A site that mixes exposed hydrophobic side chains with carboxylates poses two problems at once: a binder has to cover the greasy surface without stranding a charge away from water or a partner. The target here, a lipoprotein from Thalassotalea, presented such a surface to a helical minibinder of 81 residues. All structures and effects on binding were computed predictions, not measurements.

Target sequence: MFKHSVILLLLTVITACANRSTNLTQMNTDIRHYITANDMTAVDRVTSFRFHGWNSISDEFLVLTSSPKRKYLIELLGYCSDIRWAHTIKLERSMDSSLHAKFDSIGIPGQPALNCRIEKIYPITSEQEDVIFAIKNPPEEETSNQ

Starting binder: NFFELEMALKNLSGIQMRILFEMLLKEFKKEFGELPEEFEKIFQRFKKVFKKNRGANTKELRKILQEFIEKFEKKLEKKKQ

Folding the sequences together gives this model.
């Protein structure tokens, strides 16, 4: 009874939050739950950061790549809906060789009013990146497994 | 209730099951200090099936999580004795 209560409580919390959400809200909620479940620790800055590439995830998250093994999940401050559809992005950095949480921003070329402040930077492994991409591109499973 | 657990797990997405499993691992480590090899192997099987099916909530995936939960509950019972 007591042991089932703890597990059922965790199950209920995840289910209740997820079931009320839209696809985008669900995506952001799942990412935040994954961050918590993995005890992912944000860093204040990334030294020797080179902008090698990026992948859009949602209106609140994206992945930046500095090298094949140095990838970062970026949490943006507030909603930055245009970033999801951007063809390219630019980094607005205070220092050329680094990336700083809270001080640096992401913009879109040709949209000078857009300034998407970086709130948190999470170093991620390839396995964590795979899970994050599965959140973005959910499989056809429970209802589409036909 | 294993039947009730199966019904609850069927309502989750595969990613929600992955997150739940990782939360359970965190609770296990909090309670027992570390993750024994037996439990680590269950999680590795879960990850392999998860990746094989591109994160879909399959019956195979649910069975692996249920195996973990059952063994976790049994270990908690022994600790209370």
């Amino acid at each position: 009874m007591f042991k089932h209560s703890v597990i059922l409580l965790l199950l209920t919390v995840i289910t209740a939050c997820a079931n009320r959400s839209t696809n985008l809200t669900q995506m952001n909620t799942d990412i935040r739950h994954y961050i918590t479940a993995n005890d992912m620790t944000a860093v204040d800055r990334v030294t020797s950061f080179r902008f090698h590439g990026w992948n859009s995830i949602s209106d609140e998250f994206l992945v930046l790549t500095s090298s094949p093994k140095r990838k970062y999940l970026i949490e943006l401050l507030g909603y930055c809906s245009d970033i999801r559809w951007a063809h390219t992005i630019k980094l607005e950095r205070s220092m050329d060789s680094s990336l700083h949480a809270k001080f640096d921003s992401i913009g879109i070329p040709g949209q000078p009013a857009l300034n998407c402040r970086i709130e948190k930077i999470y170093p991620i492994t390839s396995e964590q990146e795979d899970v994050i991409f599965a959140i973005k591109n959910p499989p056809e499973e429970e209802t589409s497994n036909q | 209730n294993f039947f009730e657990l199966e019904m609850a797990l069927k309502n989750l997405s595969g990613i929600q099951m992955r997150i739940l499993f990782e939360m359970l691992l965190k609770e296990f480590k909090k309670e027992f200090g570390e993750l024994p090899e037996e439990f680590e192997k269950i999680f590795q099987r879960f990850k392999k099936v998860f990746k094989k099916n591109r994160g879909a909530n399959t019956k195979e995936l649910r069975k692996i999580l249920q195996e973990f939960i059952e063994k976790f509950e049994k270990k908690l019972e022994k600790k209370k004795q």

Each round made replacements in the baseline, the best design up to that point, and these were carried forward only where stated.

## Round 1: Leu9

Changing binder leucine 9 to phenylalanine left the predicted interaction with the target about the same. In helix 1, leucine had only grazed target Leu11, and the larger ring found no steady partner. Binder Ile15 picked up a contact with target Asp30, to no evident benefit.

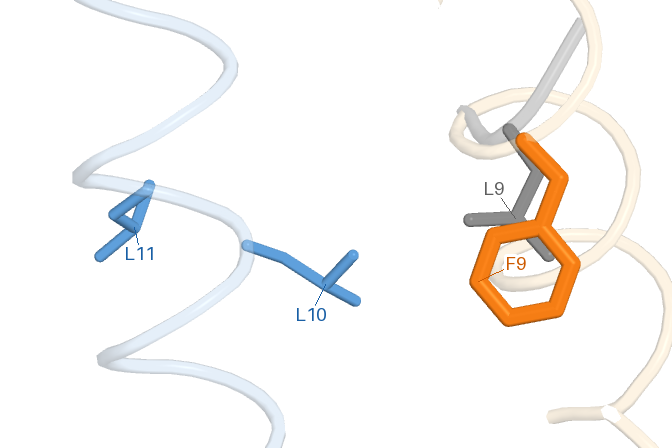
Leucine 9 to phenylalanine, with the old side chain in gray, the new one in orange, and target Leu10 and Leu11 in blue. In every panel, a dashed line is a polar contact in that particular model; the text follows the consensus of the predictions, so the two can differ.

## Round 2: Ile15, Leu76 and Glu77

In the variant combining isoleucine 15 to histidine, leucine 76 to isoleucine and glutamate 77 to tryptophan, predicted recognition of the target was far poorer. Ile15 in helix 2 had rested against target Ile135. In helix 4, Glu77 had touched target Lys3, while Leu76 had no steady partner. The variant could not be placed reliably, so no single replacement could be blamed.

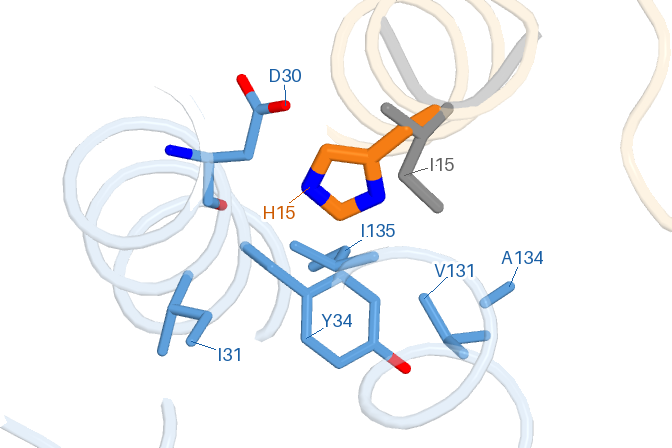
Isoleucine 15 to histidine, laid onto the earlier design's pose, near target Asp30, Tyr34, Val131, Ala134 and Ile135.

## Round 3: Lys47

Relative to the baseline, lysine 47 to glutamate seemed to strongly disfavor complex formation in the prediction. This helix 3 lysine had formed a salt bridge with target Glu127. No dependable complex emerged, probably because the replacement turned an attractive pair into two repelling carboxylates.

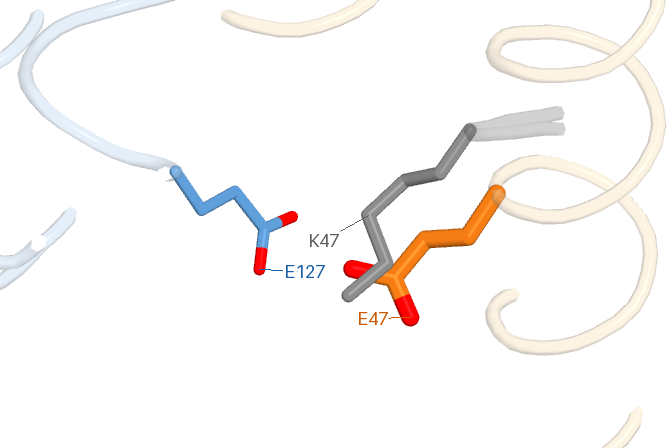
Lysine 47 to glutamate beside target Glu127.

## Round 4: Phe50

Replacement of phenylalanine 50 with tryptophan strengthened the predicted interaction. Phenylalanine had made no steady target contact from this helix 3 position, whereas tryptophan lay against target Val131 and Ala134. The larger indole presumably reached a hydrophobic patch that the phenyl ring could not cover. Trp50 entered the baseline.

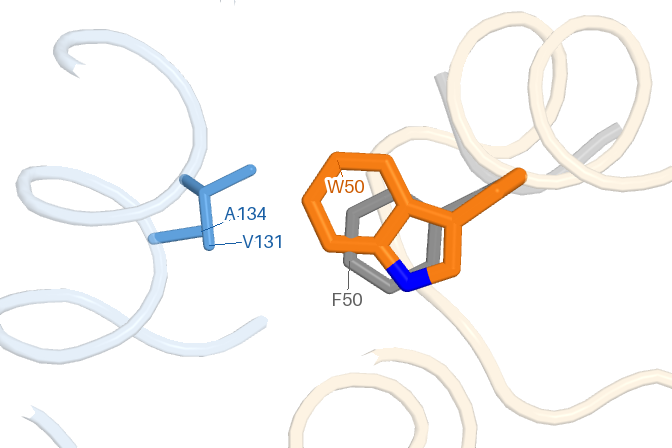
Phenylalanine 50 to tryptophan with target Val131 and Ala134.

## Round 5: Lys47

In the lysine 47 to tyrosine variant, modelled recognition was far poorer, and the binder had no trustworthy placement. Tyrosine can donate a hydrogen bond but cannot reproduce the salt bridge to target Glu127. Taken with round 3, this suggested that the positive charge itself mattered, since even a neutral residue was costly.

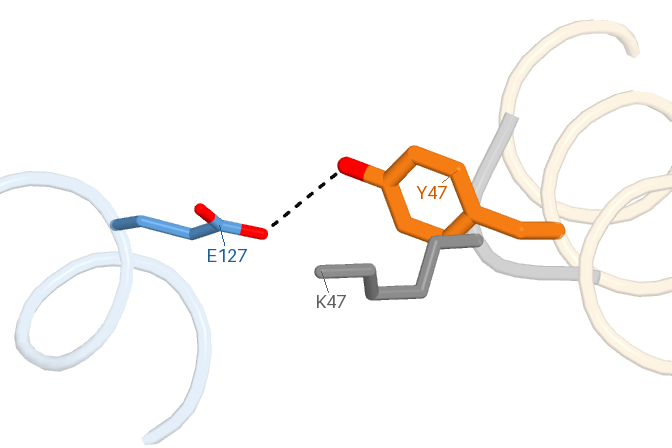
Lysine 47 to tyrosine beside target Glu127.

## Round 6: Glu4

Against the baseline, glutamate 4 to alanine seemed to leave predicted complex formation unaffected. Neither side chain engaged the target steadily from helix 1, which probably explained why this charge was dispensable. A new contact between binder Phe72 and target Val6 brought no clear gain.

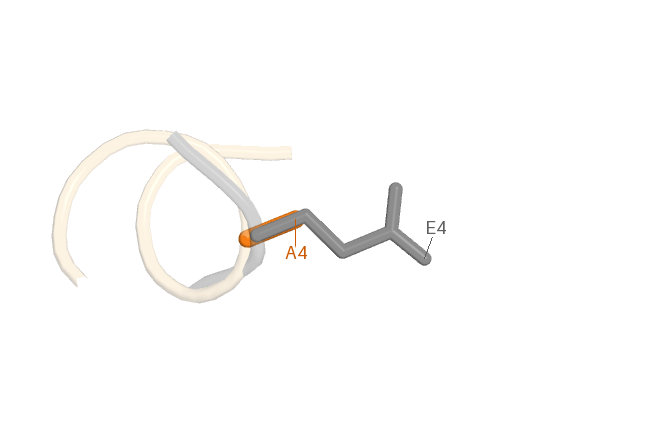
Glutamate 4 to alanine, with no target residue close enough to draw.

## Round 7: Gln16, Ile19 and Thr58

Together, glutamine 16 to lysine, isoleucine 19 to tyrosine and threonine 58 to tyrosine greatly weakened the predicted interaction. In helix 2, Gln16 had hydrogen-bonded to the backbone of target Cys17, and Ile19 had nestled among target Asp30, His33 and Tyr34. Thr58 in helix 4 had no steady contact. Tyrosine may have been too bulky at position 19, but three replacements and no reliable complex left the cause open.

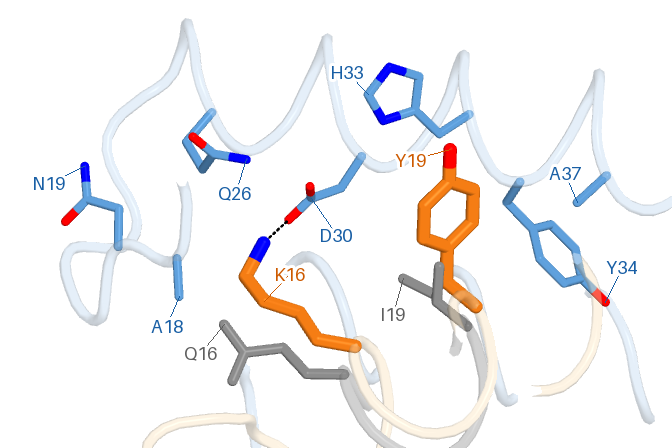
Isoleucine 19 to tyrosine and glutamine 16 to lysine near target Gln26, Asp30, His33 and Tyr34.

## Round 8: Gly55

In the glycine 55 to tyrosine variant, predicted recognition was intact but no better. The loop glycine had only brushed target Pro139, while tyrosine lay against both Pro139 and Ala134. Binder Trp50 lost its own contact with Ala134, so the new ring may simply have traded one contact for another.

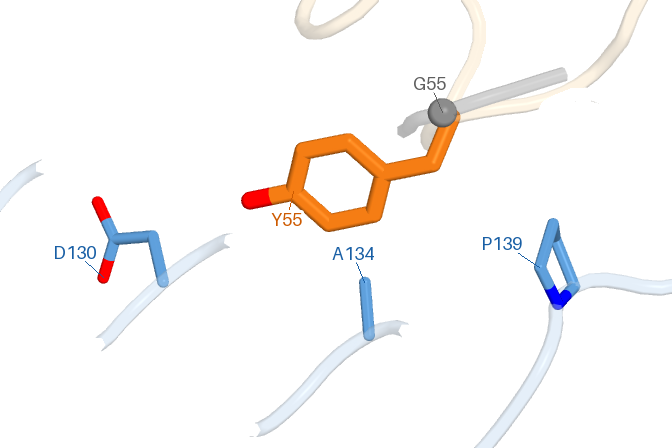
Glycine 55 to tyrosine with target Asp130, Ala134 and Pro139.

## Round 9: Glu22

Relative to the baseline, glutamate 22 to arginine seemed to disfavor the modelled complex. The helix 2 glutamate had hydrogen-bonded to target Asn38. Arginine also bonded to Asn38 and added packing against it and target Ala37, while further contacts appeared elsewhere. The contacts did not explain the decline, though a positive charge between binder Arg18 and Lys26 may have been unfavorable.

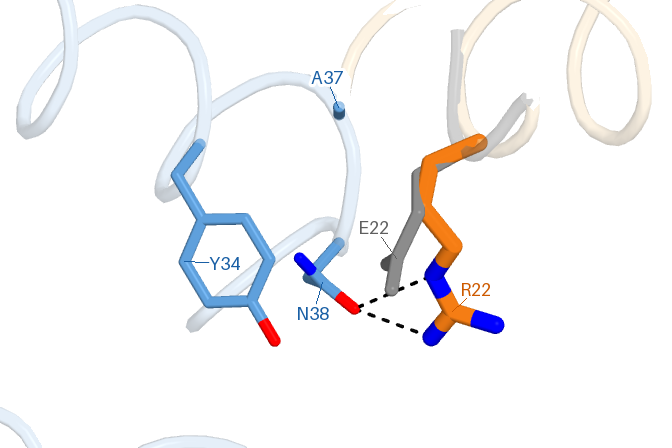
Glutamate 22 to arginine with target Tyr34, Ala37 and Asn38.

## Round 10: Arg18, Leu20 and Met23

Combining arginine 18 to histidine, leucine 20 to glutamine and methionine 23 to alanine sharply weakened the computed interaction. Along helix 2, Arg18 had formed a salt bridge with target Glu127, Leu20 had met target Leu10, and Met23 had met target His33. The variant found no convincing position. Histidine is short and mostly neutral, making loss of the salt bridge a plausible cause, though this round did not isolate it.

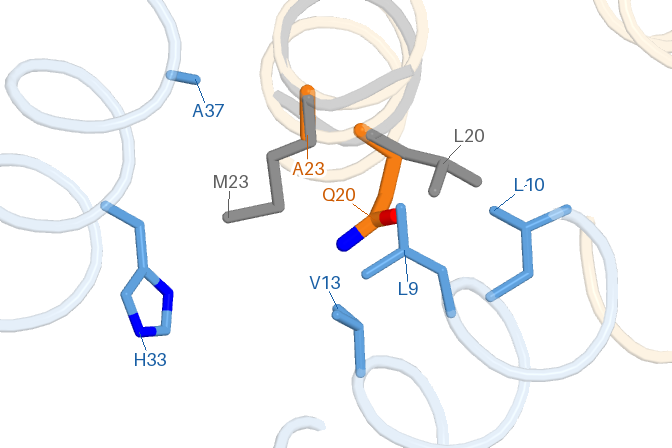
Leucine 20 to glutamine and methionine 23 to alanine near target Leu10, Val13, His33 and Ala37.

## Round 11: Lys26

In the lysine 26 to glutamate variant, predicted recognition was far poorer. From helix 2, lysine had formed a salt bridge with target Asp39 and a hydrogen bond to the backbone of target Thr36. A carboxylate can fill neither role of that ammonium group, which probably explained the lack of a reliable complex.

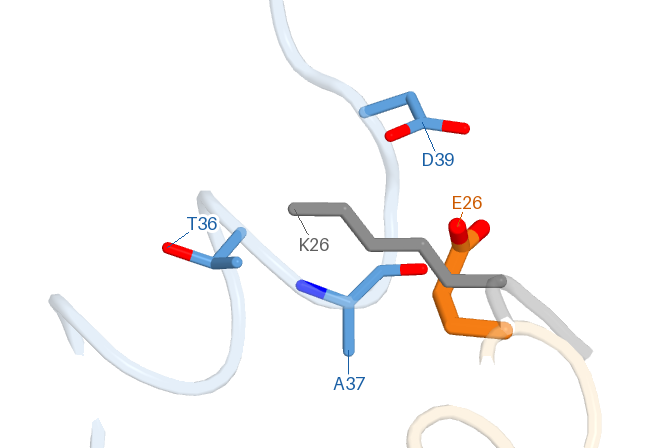
Lysine 26 to glutamate with target Thr36, Ala37 and Asp39.

## Round 12: Leu20, Met23 and Ile69

Compared with the baseline, leucine 20 to methionine, methionine 23 to alanine and isoleucine 69 to alanine together were predicted to disfavor complex formation. Met20 kept the contact with target Leu10 and added Ile14, but Ala23 lost target His33 and only skimmed Ala37. Position 69 in helix 4 went from no steady contact to marginal ones with target Val6 and Leu10. Helix 1 gained contacts, but the two alanines may have cost more in packing, at the interface or within the binder.

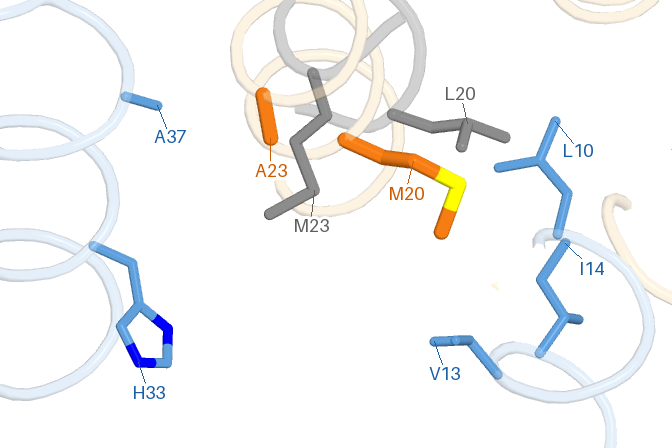
Leucine 20 to methionine and methionine 23 to alanine near target Leu10, Ile14, His33 and Ala37.

## Round 13: Arg18

Changing arginine 18 to asparagine greatly weakened the predicted interaction and left the binder's placement uncertain. Asparagine lacks both the reach and the charge for a salt bridge with target Glu127. Alongside the results at Lys47, this suggested that Glu127 needed both of its positive partners.

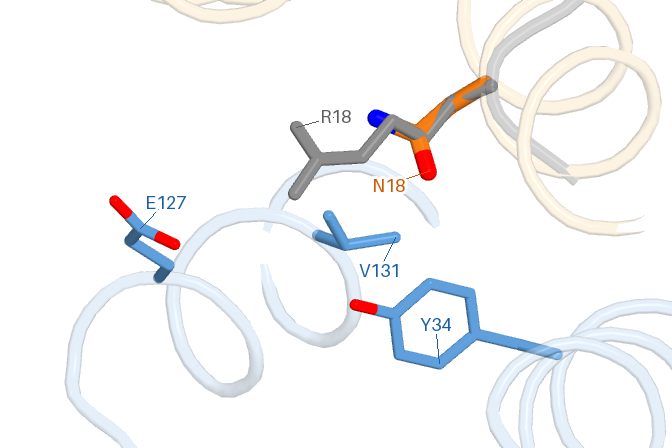
Arginine 18 to asparagine with target Tyr34, Glu127 and Val131.

## Round 14: Glu22, Met23 and Trp50

In the variant with glutamate 22 to leucine, methionine 23 to alanine and tryptophan 50 to phenylalanine, computed recognition was poorer. Leu22 exchanged the hydrogen bond to target Asn38 for packing against target Tyr34 and Ala37. Ala23 lost target His33, and Phe50 scarcely reached target Val131 and Ala134. The binder shifted, gaining some contacts but parting its Ile19 from target Asp30. Given round 4, the loss of tryptophan probably contributed.

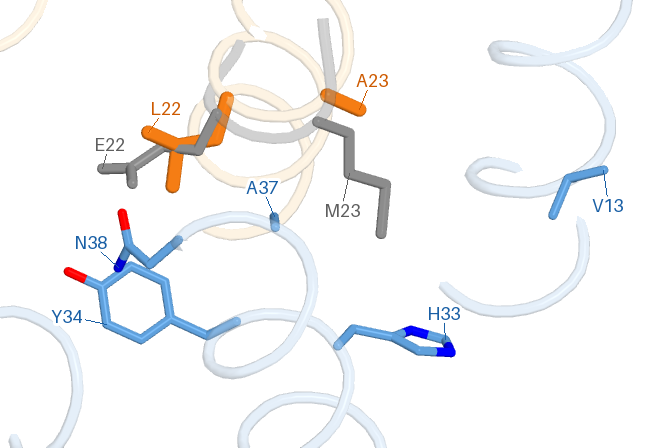
Glutamate 22 to leucine and methionine 23 to alanine near target His33, Tyr34, Ala37 and Asn38.

## Round 15: Leu12, Leu20 and Thr58

Relative to the baseline, leucine 12 to methionine, leucine 20 to glutamine and threonine 58 to valine together seemed to favor complex formation in the prediction. Loop residue 12 moved from target Ile14 to Leu11, Gln20 kept target Leu10 and added Leu11, and Val58 gained target Glu141. The binder shifted, bringing its Arg18 against target Val131, its Ile19 against target Ile135, and its Glu31 into a salt bridge with target Lys3.

None of the replacements could be credited alone, and all three entered the baseline. Since glutamine 20 was tolerated here, it was unlikely to have been the sole problem in round 10.

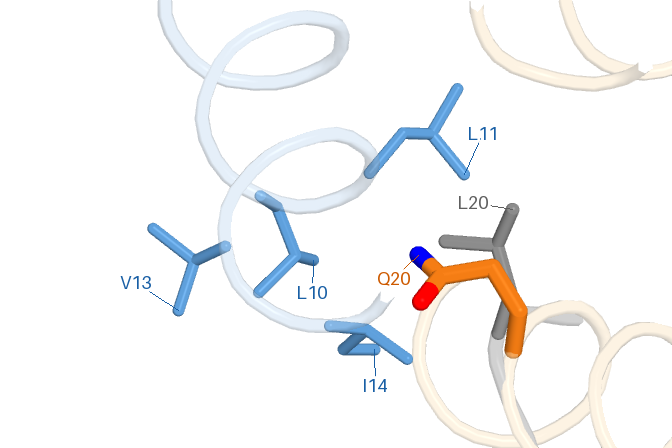
Leucine 20 to glutamine with target Leu10, Leu11, Val13 and Ile14.

## Round 16: Asn53

Changing asparagine 53 to isoleucine greatly weakened the modelled interaction. The loop asparagine had hydrogen-bonded to target Glu142, whereas isoleucine only grazed target Pro139. The salt bridge from binder Glu31 to target Lys3 also disappeared. A hydrocarbon side chain offers a carboxylate no hydrogen bond, which was a likely reason for the loss.

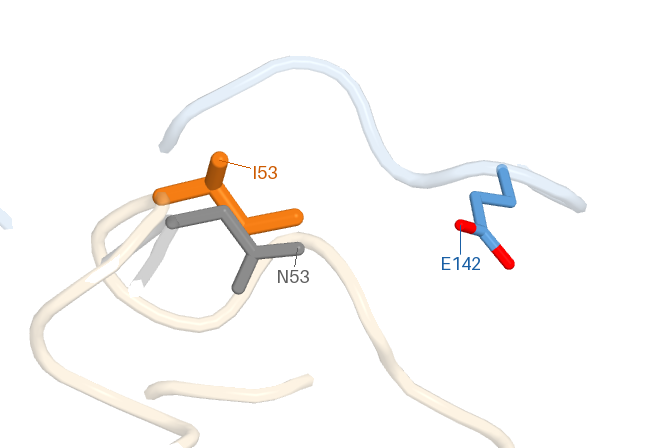
Asparagine 53 to isoleucine beside target Glu142.

## Round 17: Ile15

In the isoleucine 15 to alanine variant, predicted recognition was better, and the replacement was kept. Alanine gave up target Val131 but retained Ala134 and Ile135. Binder Gln16 gained a hydrogen bond to target Asp30 and binder Gln20 reached target Val13, so the smaller side chain may have let helix 2 settle more comfortably. Binder Glu31 and Leu76 both lost target Lys3, suggesting that the Glu31 salt bridge had not been the main loss in round 16.

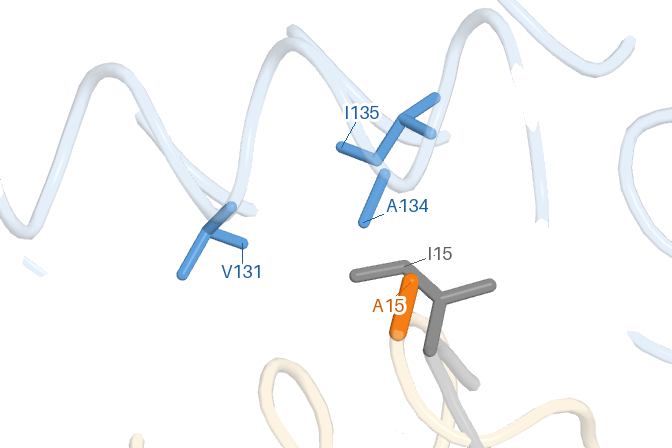
Isoleucine 15 to alanine with target Val131, Ala134 and Ile135.

## The resulting design

The best design came from round 17 and carried Met12, Ala15, Gln20, Trp50 and Val58. Its interface was confidently modelled, and its predicted binding was far better than that of the starting binder.

Final binder: NFFELEMALKNMSGAQMRIQFEMLLKEFKKEFGELPEEFEKIFQRFKKVWKKNRGANVKELRKILQEFIEKFEKKLEKKKQ

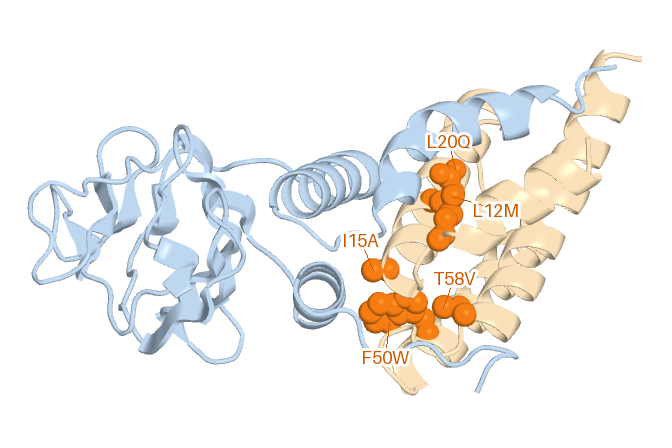
The whole final complex, with the target in pale blue, the binder in pale orange, and side chains that differ from the start as orange spheres.

## What this target wants from a binder

The predictions favored an interface carried by binder helix 2, with support from helix 3 and the following loop. The clearest preference was for positive charges facing target carboxylates: Arg18 and Lys47 at target Glu127, and Lys26 at target Asp39. Hydrogen-bonding partners were also favored, with Asn53 at target Glu142 and Glu22 at target Asn38.

The target's hydrophobic patch of Val131, Ala134 and Ile135 suited a large aromatic side chain at binder position 50 and a small one at position 15. Binder Ile19 and Met23 covered the target helix around His33 and Ala37 and seemed worth keeping, although neither was replaced alone. Met12, Gln20 and Val58 were supported only as a set.

The predictions argued against removing or reversing the three positive charges, placing arginine at position 22, or giving up the polar side chain at position 53. Extra aromatic bulk at positions 9 and 55 brought no predicted gain.